# Designing a minibinder for a putative NADH dehydrogenase

A lone tyrosine stands out among the aliphatic and acidic residues of a mostly helical site on our target, a putative NADH dehydrogenase from Actinomycetota. The binder is a 90-residue miniprotein.

Target sequence: MSEPTSEEAPERMTIVAWSGDLDKMWPTLILGSTGAAYGMRTTIFFTFWGLFPLVRDDVRITGKNTMTKALAGMNRPGISHMKLSKLQMAGAGPWMMKKLARDDKVTDPKELLDMCLELDVNLWPCEMTMEMLGLRQDQLIDGVGTPVGAATALSEMSKSQINLFI

Starting binder: SMTRQQMDNLKRKLVREIYDYVDSPEGKGKTIKEVSQRFSRKALAEDPYVKDEDIPRVLIVAYRITKAVKAAIANGLSVEQATEEFMASQ

A model of the two together, with the target as the first chain:
Amino acid sequence: MSEPTSEEAPERMTIVAWSGDLDKMWPTLILGSTGAAYGMRTTIFFTFWGLFPLVRDDVRITGKNTMTKALAGMNRPGISHMKLSKLQMAGAGPWMMKKLARDDKVTDPKELLDMCLELDVNLWPCEMTMEMLGLRQDQLIDGVGTPVGAATALSEMSKSQINLFI
Amino acid sequence: SMTRQQMDNLKRKLVREIYDYVDSPEGKGKTIKEVSQRFSRKALAEDPYVKDEDIPRVLIVAYRITKAVKAAIANGLSVEQATEEFMASQ
């Protein structure tokens, strides 16, 4: 295996994932897994609706009050429940997109997330988002980091050569 | 993008290379991350047919092959059996 030069392998990449929409999360996970496979220290900070793909698919209630339950009902958590930002069509859009991806052998988001976990991508859930929605660590998939705040995320970004908001 | 035959050729090459490495003293005990990163980097650097749009697929294939090979070695399968089993699952 050839040795990469320092110019060819940036040291760190941080992605802020603030949307849980399928068409935004898919490229987030592609870039995250790609960075890790190249040997970069790669971090994805999941905040706001971007946190929902890290919630286990069997979780239906994300908080204790009526407003939180309504918000979770309007935007169901779990990576298998992601909606499209366009062409949602009451679920037909995401289904068709996932079917086209399967037919073309494009790796689906769940497999990319599993790869991120296995390649030690730092999957950082936003502490403020978890508190606001009443989410606990045990409602997240295994291997997700402990919740972090904006200061920790910004510190990581300041050390990263690649910083993306998706 | 890579043709089906080009990807199949890469898969067969990777199964052989990863098997030989994992079965070696150096590779024994290496994690899935370490092995898959080593061989995906090698494939991306050396395979003349991989295009930018193929890179995520090559990364996942190297990852899947690493897992399959570790299981095959644990089950006492030869590299030929591991290759056959992996390609049948594709």
């Amino acid at each position: 295996m050839s040795e990469p030069t320092s110019e060819e392998a940036p040291e760190r990449m941080t992605i802020v994932a603030w949307s849980g929409d399928l068409d935004k999360m898919w490229p987030t996970l592609i870039l995250g897994s790609t960075g890790a496979a190249y040997g970069m220290r790669t971090t994805i900070f999941f905040t706001f609706w971007g946190l929902f793909p890290l919630v286990r698919d069997d979780v239906r209630i994300t908080g204790k009050n009526t407003m939180t339950k309504a918000l979770a009902g309007m935007n169901r958590p779990g990576i298998s429940h992601m909606k499209l930002s366009k062409l949602q069509m009451a679920g037909a859009g995401p289904w068709m997109m996932k079917k086209l991806a399967r037919d073309d052998k494009v790796t689906d988001p769940k497999e990319l997330l599993d790869m991120c976990l296995e390649l030690d991508v730092n999957l950082w859930p936003c502490e403020m988002t978890m508190e606001m929605l009443g989410l606990r660590q045990d409602q997240l998939i295994d291997g997700v980091g402990t919740p972090v705040g904006a200061a920790t995320a910004l510190s990581e970004m300041s050390k990263s050569q690649i910083n993306l908001f998706i | 993008s890579m043709t089906r035959q080009q990807m199949d050729n890469l898969k067969r090459k990777l199964v052989r290379e990863i098997y030989d490495y994992v079965d070696s003293p150096e590779g024994k005990g290496k994690t899935i991350k370490e092995v898959s990163q080593r061989f995906s980097r090698k494939a991306l650097a050396e395979d003349p047919y991989v295009k930018d749009e193929d890179i995520p697929r090559v990364l996942i294939v190297a990852y899947r092959i690493t897992k399959a090979v570790k299981a095959a070695i644990a089950n006492g399968l030869s590299v030929e059996q591991a290759t056959e089993e992996f390609m049948a699952s594709q």

All structures and binding outcomes here come from computation, with nothing measured in a laboratory.

The binder faces the target with helices 2 and 3. Each design makes one or two replacements in the parent, the best binder so far, which stays in place until a design improves on it.

## K33Q and R64M

Q: Which label fits K33Q with R64M: beneficial, detrimental or neutral?

A: Strongly detrimental, by prediction. In the parent, K33 on helix 2 forms a salt bridge with target D120, and R64 on helix 3 forms another with target E111. The new design cannot be placed reliably on the target. Losing both positive charges is a likely cause, though their shares cannot be separated here.

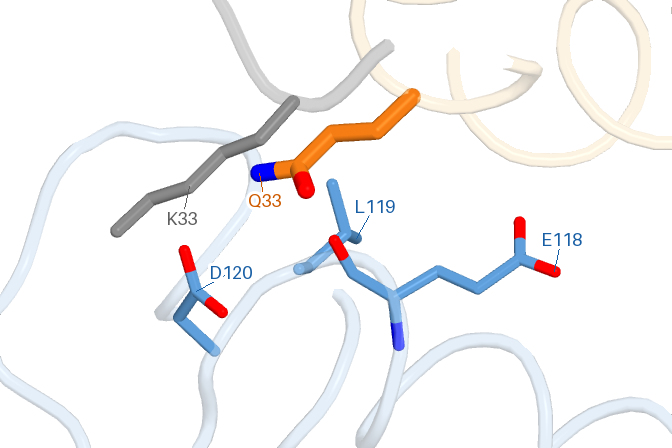
K33Q near target E118, L119 and D120, with the old side chain gray, the new one orange and target residues blue. Only one of the repeated predictions is pictured each time, with dashes for its possible hydrogen bonds; the text goes by what most predictions agree on, which may be fewer bonds.

## Q37L and R41T

Q: Do Q37L and R41T leave binding better or worse than the parent's?

A: Worse, as predicted by the computation. On helix 2, the parent's Q37 and R41 hydrogen-bond to the target backbone at A36 and Y38, respectively. The new binding geometry is uncertain, but leucine's side chain cannot make such a bond and threonine may be too short.

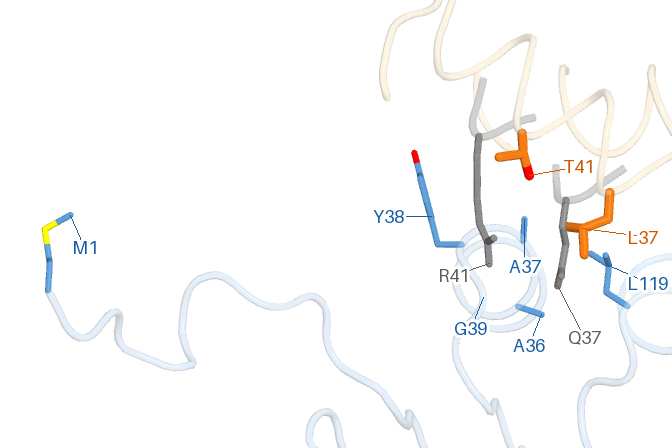
Q37L and R41T near target A36, A37, Y38 and G39.

## E85L

Q: Is E85L expected to enhance or reduce affinity?

A: It is expected to do neither. Binder position 85, on helix 4, makes no lasting target contact with either side chain. The contacts of L44 with target Y38 and P56 with target I30 disappear at no apparent cost.

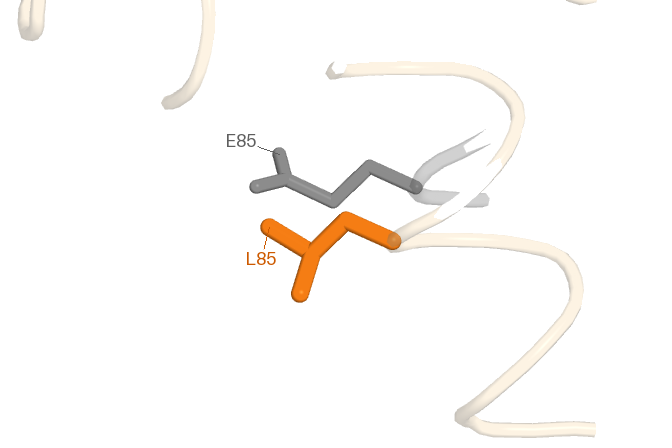
E85L, with no target residue close enough to draw.

## F39Y and R64E

Q: Would you say that F39Y with R64E binds more tightly or more loosely than the parent?

A: More loosely, according to the prediction, and no dependable complex emerges. F39 on helix 2 has no stable target contact, while R64E puts a negative charge where arginine pairs with target E111. Repulsion is plausible, although F39Y may contribute.

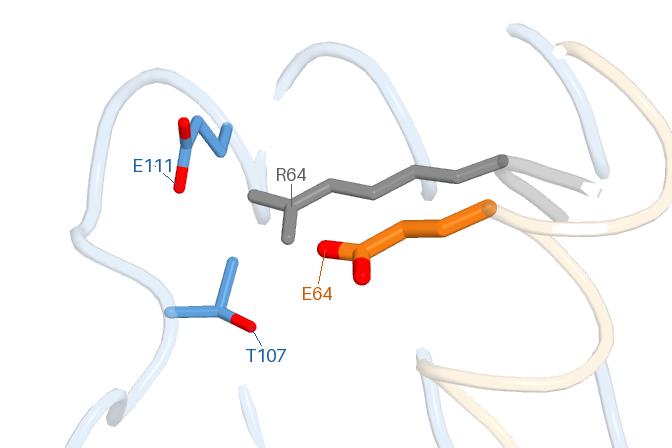
R64E near target T107 and E111.

## I32L

Q: What's the binding verdict on I32L?

A: Indifferent: no real change is predicted. Both isomers rest against target E118 from helix 2, as suits their similar size and chemistry. Contacts gained and lost along helix 3 seem to balance out.

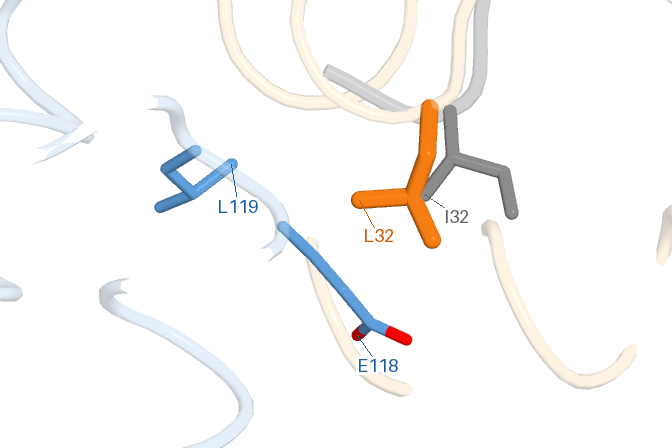
I32L beside target E118 and L119.

## L59W

Q: Is L59W best labelled beneficial, detrimental or neutral?

A: Detrimental to predicted binding. L59 on helix 3 sits against target T34 and A37. The tryptophan design finds no reliable placement, which suggests that its double ring is too bulky so close to the target helix.

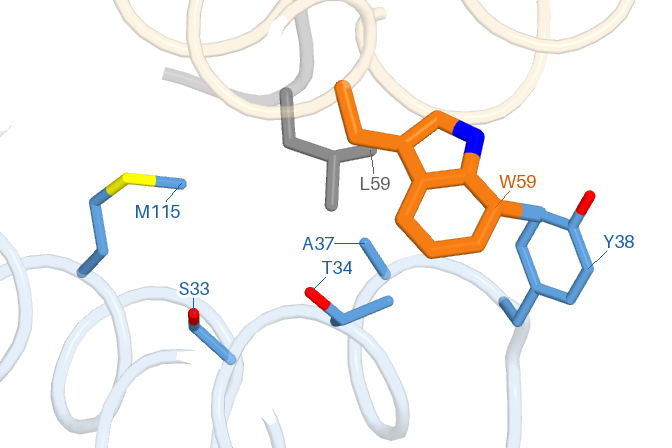
L59W among target S33, T34, A37, Y38 and M115.

## R41L

Q: Does R41L leave binding better or worse?

A: Far worse in the prediction, with no trustworthy bound arrangement. Leucine gives up both arginine's positive charge and its hydrogen bond to the backbone of target Y38. This position appears to need a long side chain with a polar tip.

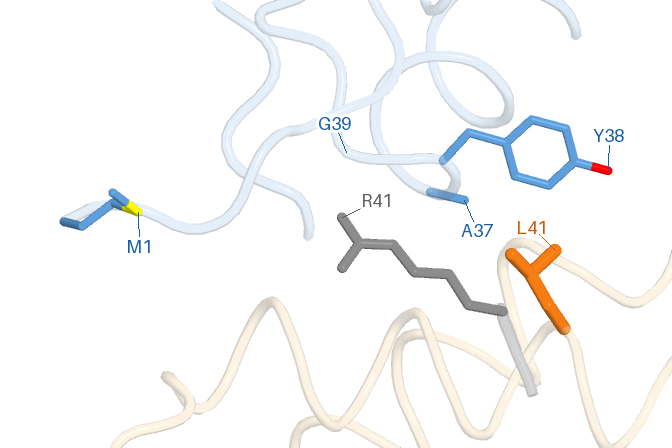
R41L near target A37, Y38 and G39.

## S40F

Q: Should we expect S40F to enhance or reduce affinity?

A: It is expected to enhance it greatly. S40 on helix 2 only grazes target A37, whereas phenylalanine lies against both A37 and Y38, probably burying nonpolar surface that serine leaves open. Binder R41 also gains a hydrogen bond to the backbone of target A37. This design becomes the parent.

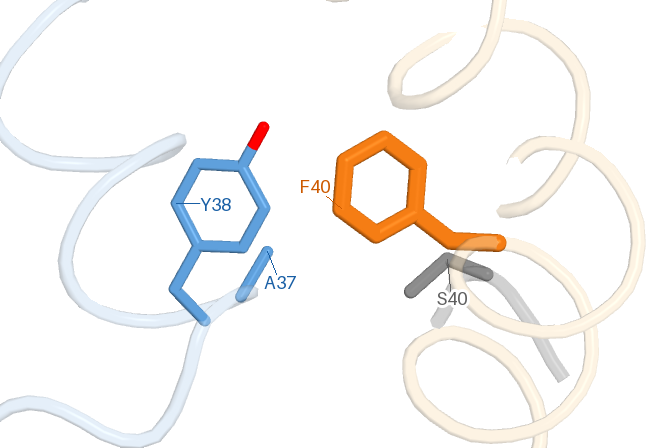
S40F beside target A37 and Y38.

## S36T and R41K

Q: Could you tell whether S36T with R41K binds more tightly or more loosely than the parent?

A: More tightly, as modelled. On helix 2, T36 reaches target L119, where serine has no steady contact. K41 lies along target Y38 but lacks arginine's backbone hydrogen bonds, and binder R57 now touches target D104. Threonine's extra methyl may help, but neither replacement is tested alone. Both are carried forward.

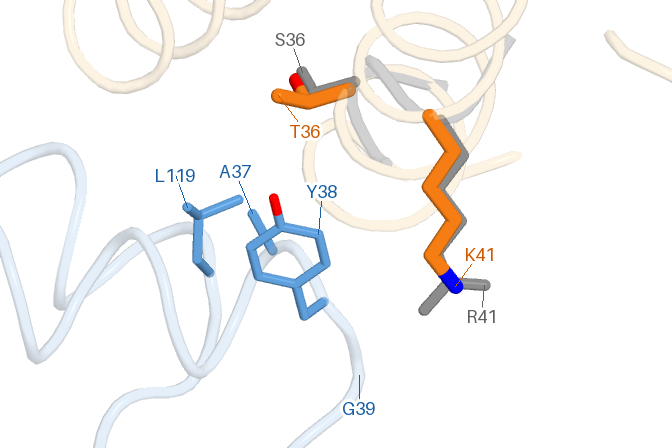
S36T and R41K near target A37, Y38 and L119.

## I32Y

Q: What's the verdict on I32Y?

A: Unfavorable: weaker predicted binding. Tyrosine makes fuller contact with target E118 than isoleucine does in this parent, but binder Y63 loses its hydrogen bond to that glutamate, and R57 leaves target D104. The larger ring may disturb the arrangement around E118.

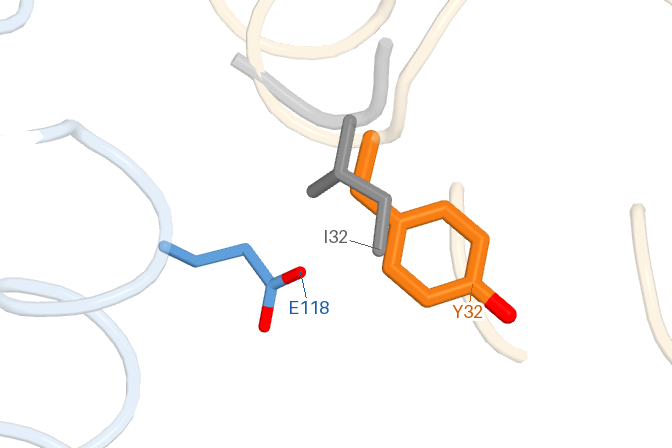
I32Y beside target E118.

## K67R

Q: Would you call K67R beneficial, detrimental or neutral?

A: Neutral, by prediction. K67 on helix 3 forms a salt bridge with target E118, while arginine holds no consistent contact. The Y63 hydrogen bond and R57 contact vanish too, so the contacts do not explain the unchanged outcome.

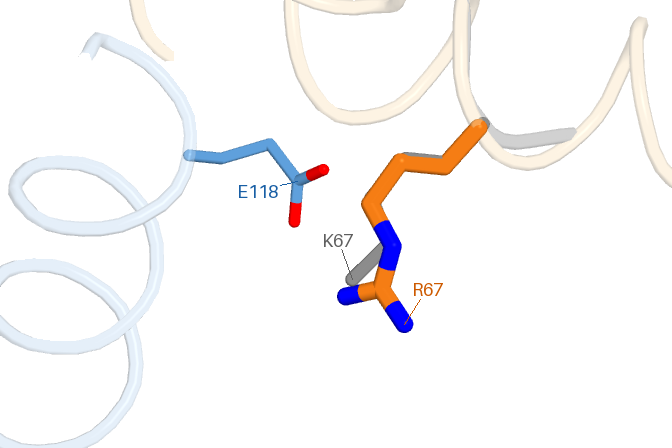
K67R near target E118.

## R64N

Q: Is binding better or worse with R64N?

A: It is predicted to be worse. Asparagine hydrogen-bonds to target E111 but gives up arginine's salt bridge and packing. Binder R57, Y63 and K67 also lose interactions, yet the K67R design tolerates those same losses. That points to the charge pair with E111 as the likelier cause.

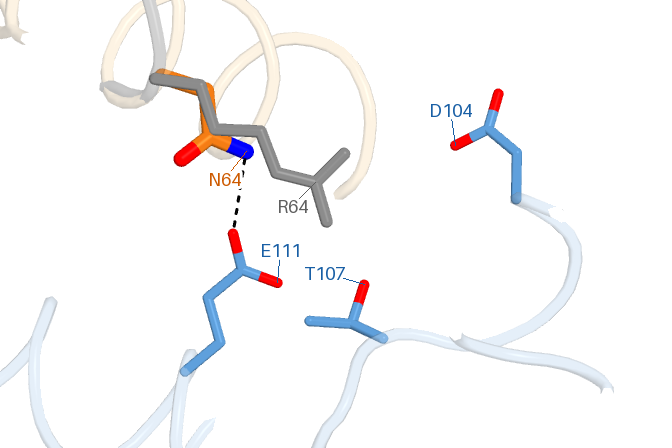
R64N near target D104, T107 and E111.

## L59A

Q: Is L59A expected to be affinity-enhancing or affinity-reducing?

A: Expected to be enhancing. Leucine presses on target S33, T34, A37 and M115, while alanine only brushes the last three. Binder K41 gains a hydrogen bond to the backbone of target Y38. Together with L59W, this suggests a cramped spot where a small residue lets the helices settle. L59A joins the parent.

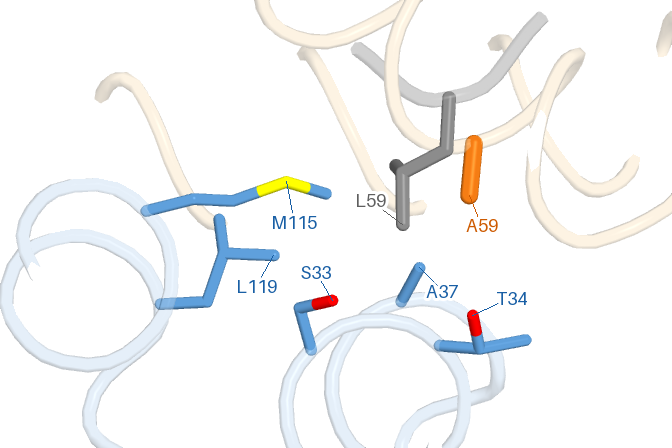
L59A among target S33, T34, A37 and M115.

## Y63W

Q: Would you expect Y63W to bind more tightly or more loosely than the parent?

A: Neither; it is predicted to bind about as well. From helix 3, both rings cover target M115 and E118 and hydrogen-bond to E118. Tryptophan also reaches target E111 and D114, while R64 loses its packing against E111. Tyrosine apparently already supplies what matters.

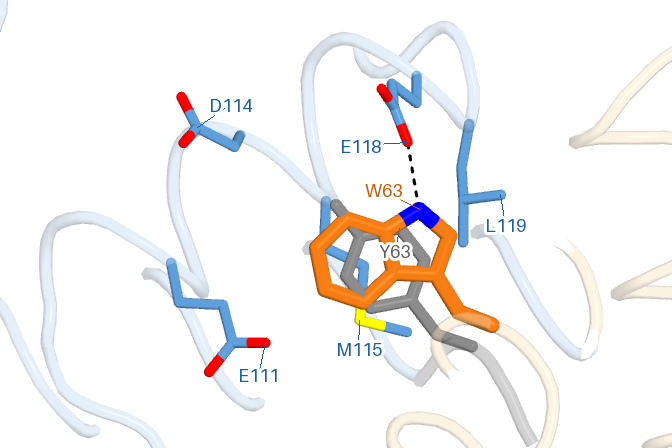
Y63W near target E111, D114, M115 and E118.

## Q37F and F40T

Q: What's the binding verdict on Q37F with F40T?

A: Unfavorable: much weaker predicted binding. F37 touches target Y38 and G39 but cannot keep glutamine's hydrogen bond to the A36 backbone. T40 scarcely reaches target A37, and both it and K41 lose hold of Y38. Given the S40F result, removing that ring probably accounts for part of the drop, though neither replacement is isolated.

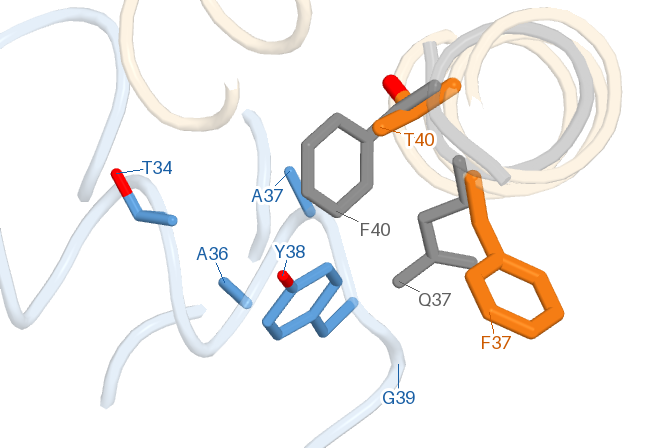
Q37F and F40T near target A36, A37, Y38 and G39.

## Y63R

Q: Which label suits Y63R: beneficial, detrimental or neutral?

A: Detrimental, by a large predicted margin. Arginine trades tyrosine's packing against target M115 and E118 for a salt bridge with D120 and a hydrogen bond to the E118 backbone. The binder shifts, and its I32 and K33 lose packing contacts. A new charge pair seems a poor substitute for the ring.

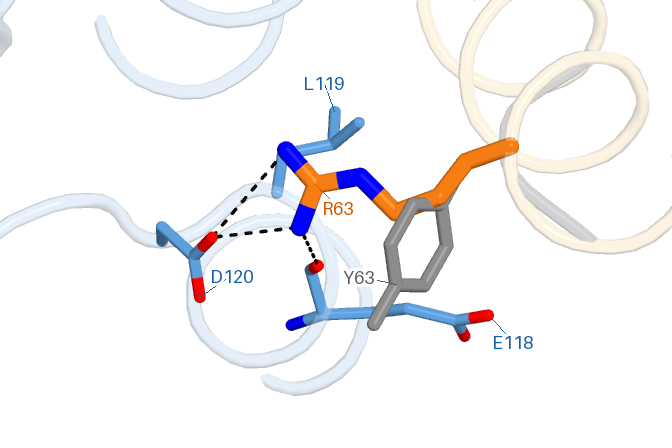
Y63R near target E118, L119 and D120, with the old binder laid onto the new pose.

## R57Y and K67R

Q: Do R57Y and K67R leave binding better or worse than the parent's?

A: Neither; predicted binding looks about equal. Y57 on helix 3 meets target K105, where R57 has no stable contact in this parent. R67 keeps the salt bridge with target E118 but loses lysine's packing. The effects may be small or may cancel, and neither replacement is kept.

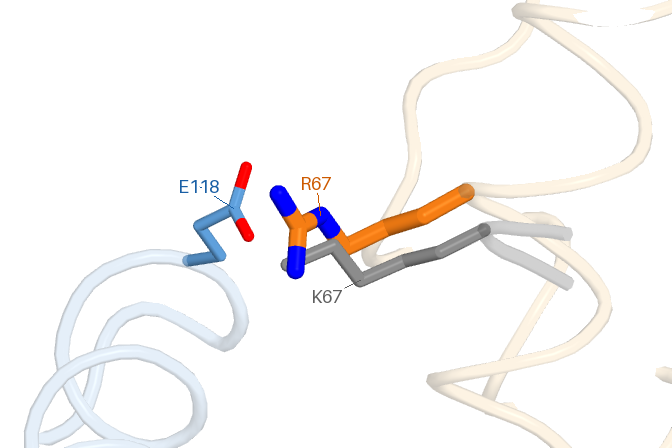
K67R beside target E118.

## The resulting design

The best design carries S36T, S40F, R41K and L59A. It is predicted to bind far better than the start, and its interface is modelled with confidence.

Final binder: SMTRQQMDNLKRKLVREIYDYVDSPEGKGKTIKEVTQRFFKKALAEDPYVKDEDIPRVAIVAYRITKAVKAAIANGLSVEQATEEFMASQ

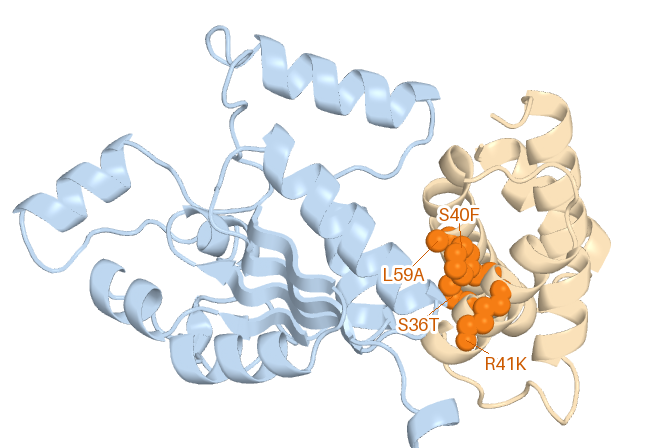
The whole final complex, with the target pale blue, the binder pale orange and the side chains that differ from the start as orange spheres.

## What this target wants from a binder

On binder helix 2, the predictions favor phenylalanine at 40 against target A37 and Y38, the largest gain from a single replacement. Around it, they favor glutamine at 37 and a long basic residue at 41, both able to hydrogen-bond to the target backbone. T36 against target L119 and K33 paired with target D120 belong to the favored interface, though, like Q37, they are varied only in pairs. Position 32 accepts isoleucine or leucine.

On helix 3, they favor a small residue at 59, an aromatic ring at 63 over target M115 and E118, and arginine at 64 opposite target E111. Position 67 takes lysine or arginine.

The predictions argue against tyrosine at 32, a small polar residue at 40, leucine at 41, bulk at 59, arginine at 63 and loss of the positive charge at 64.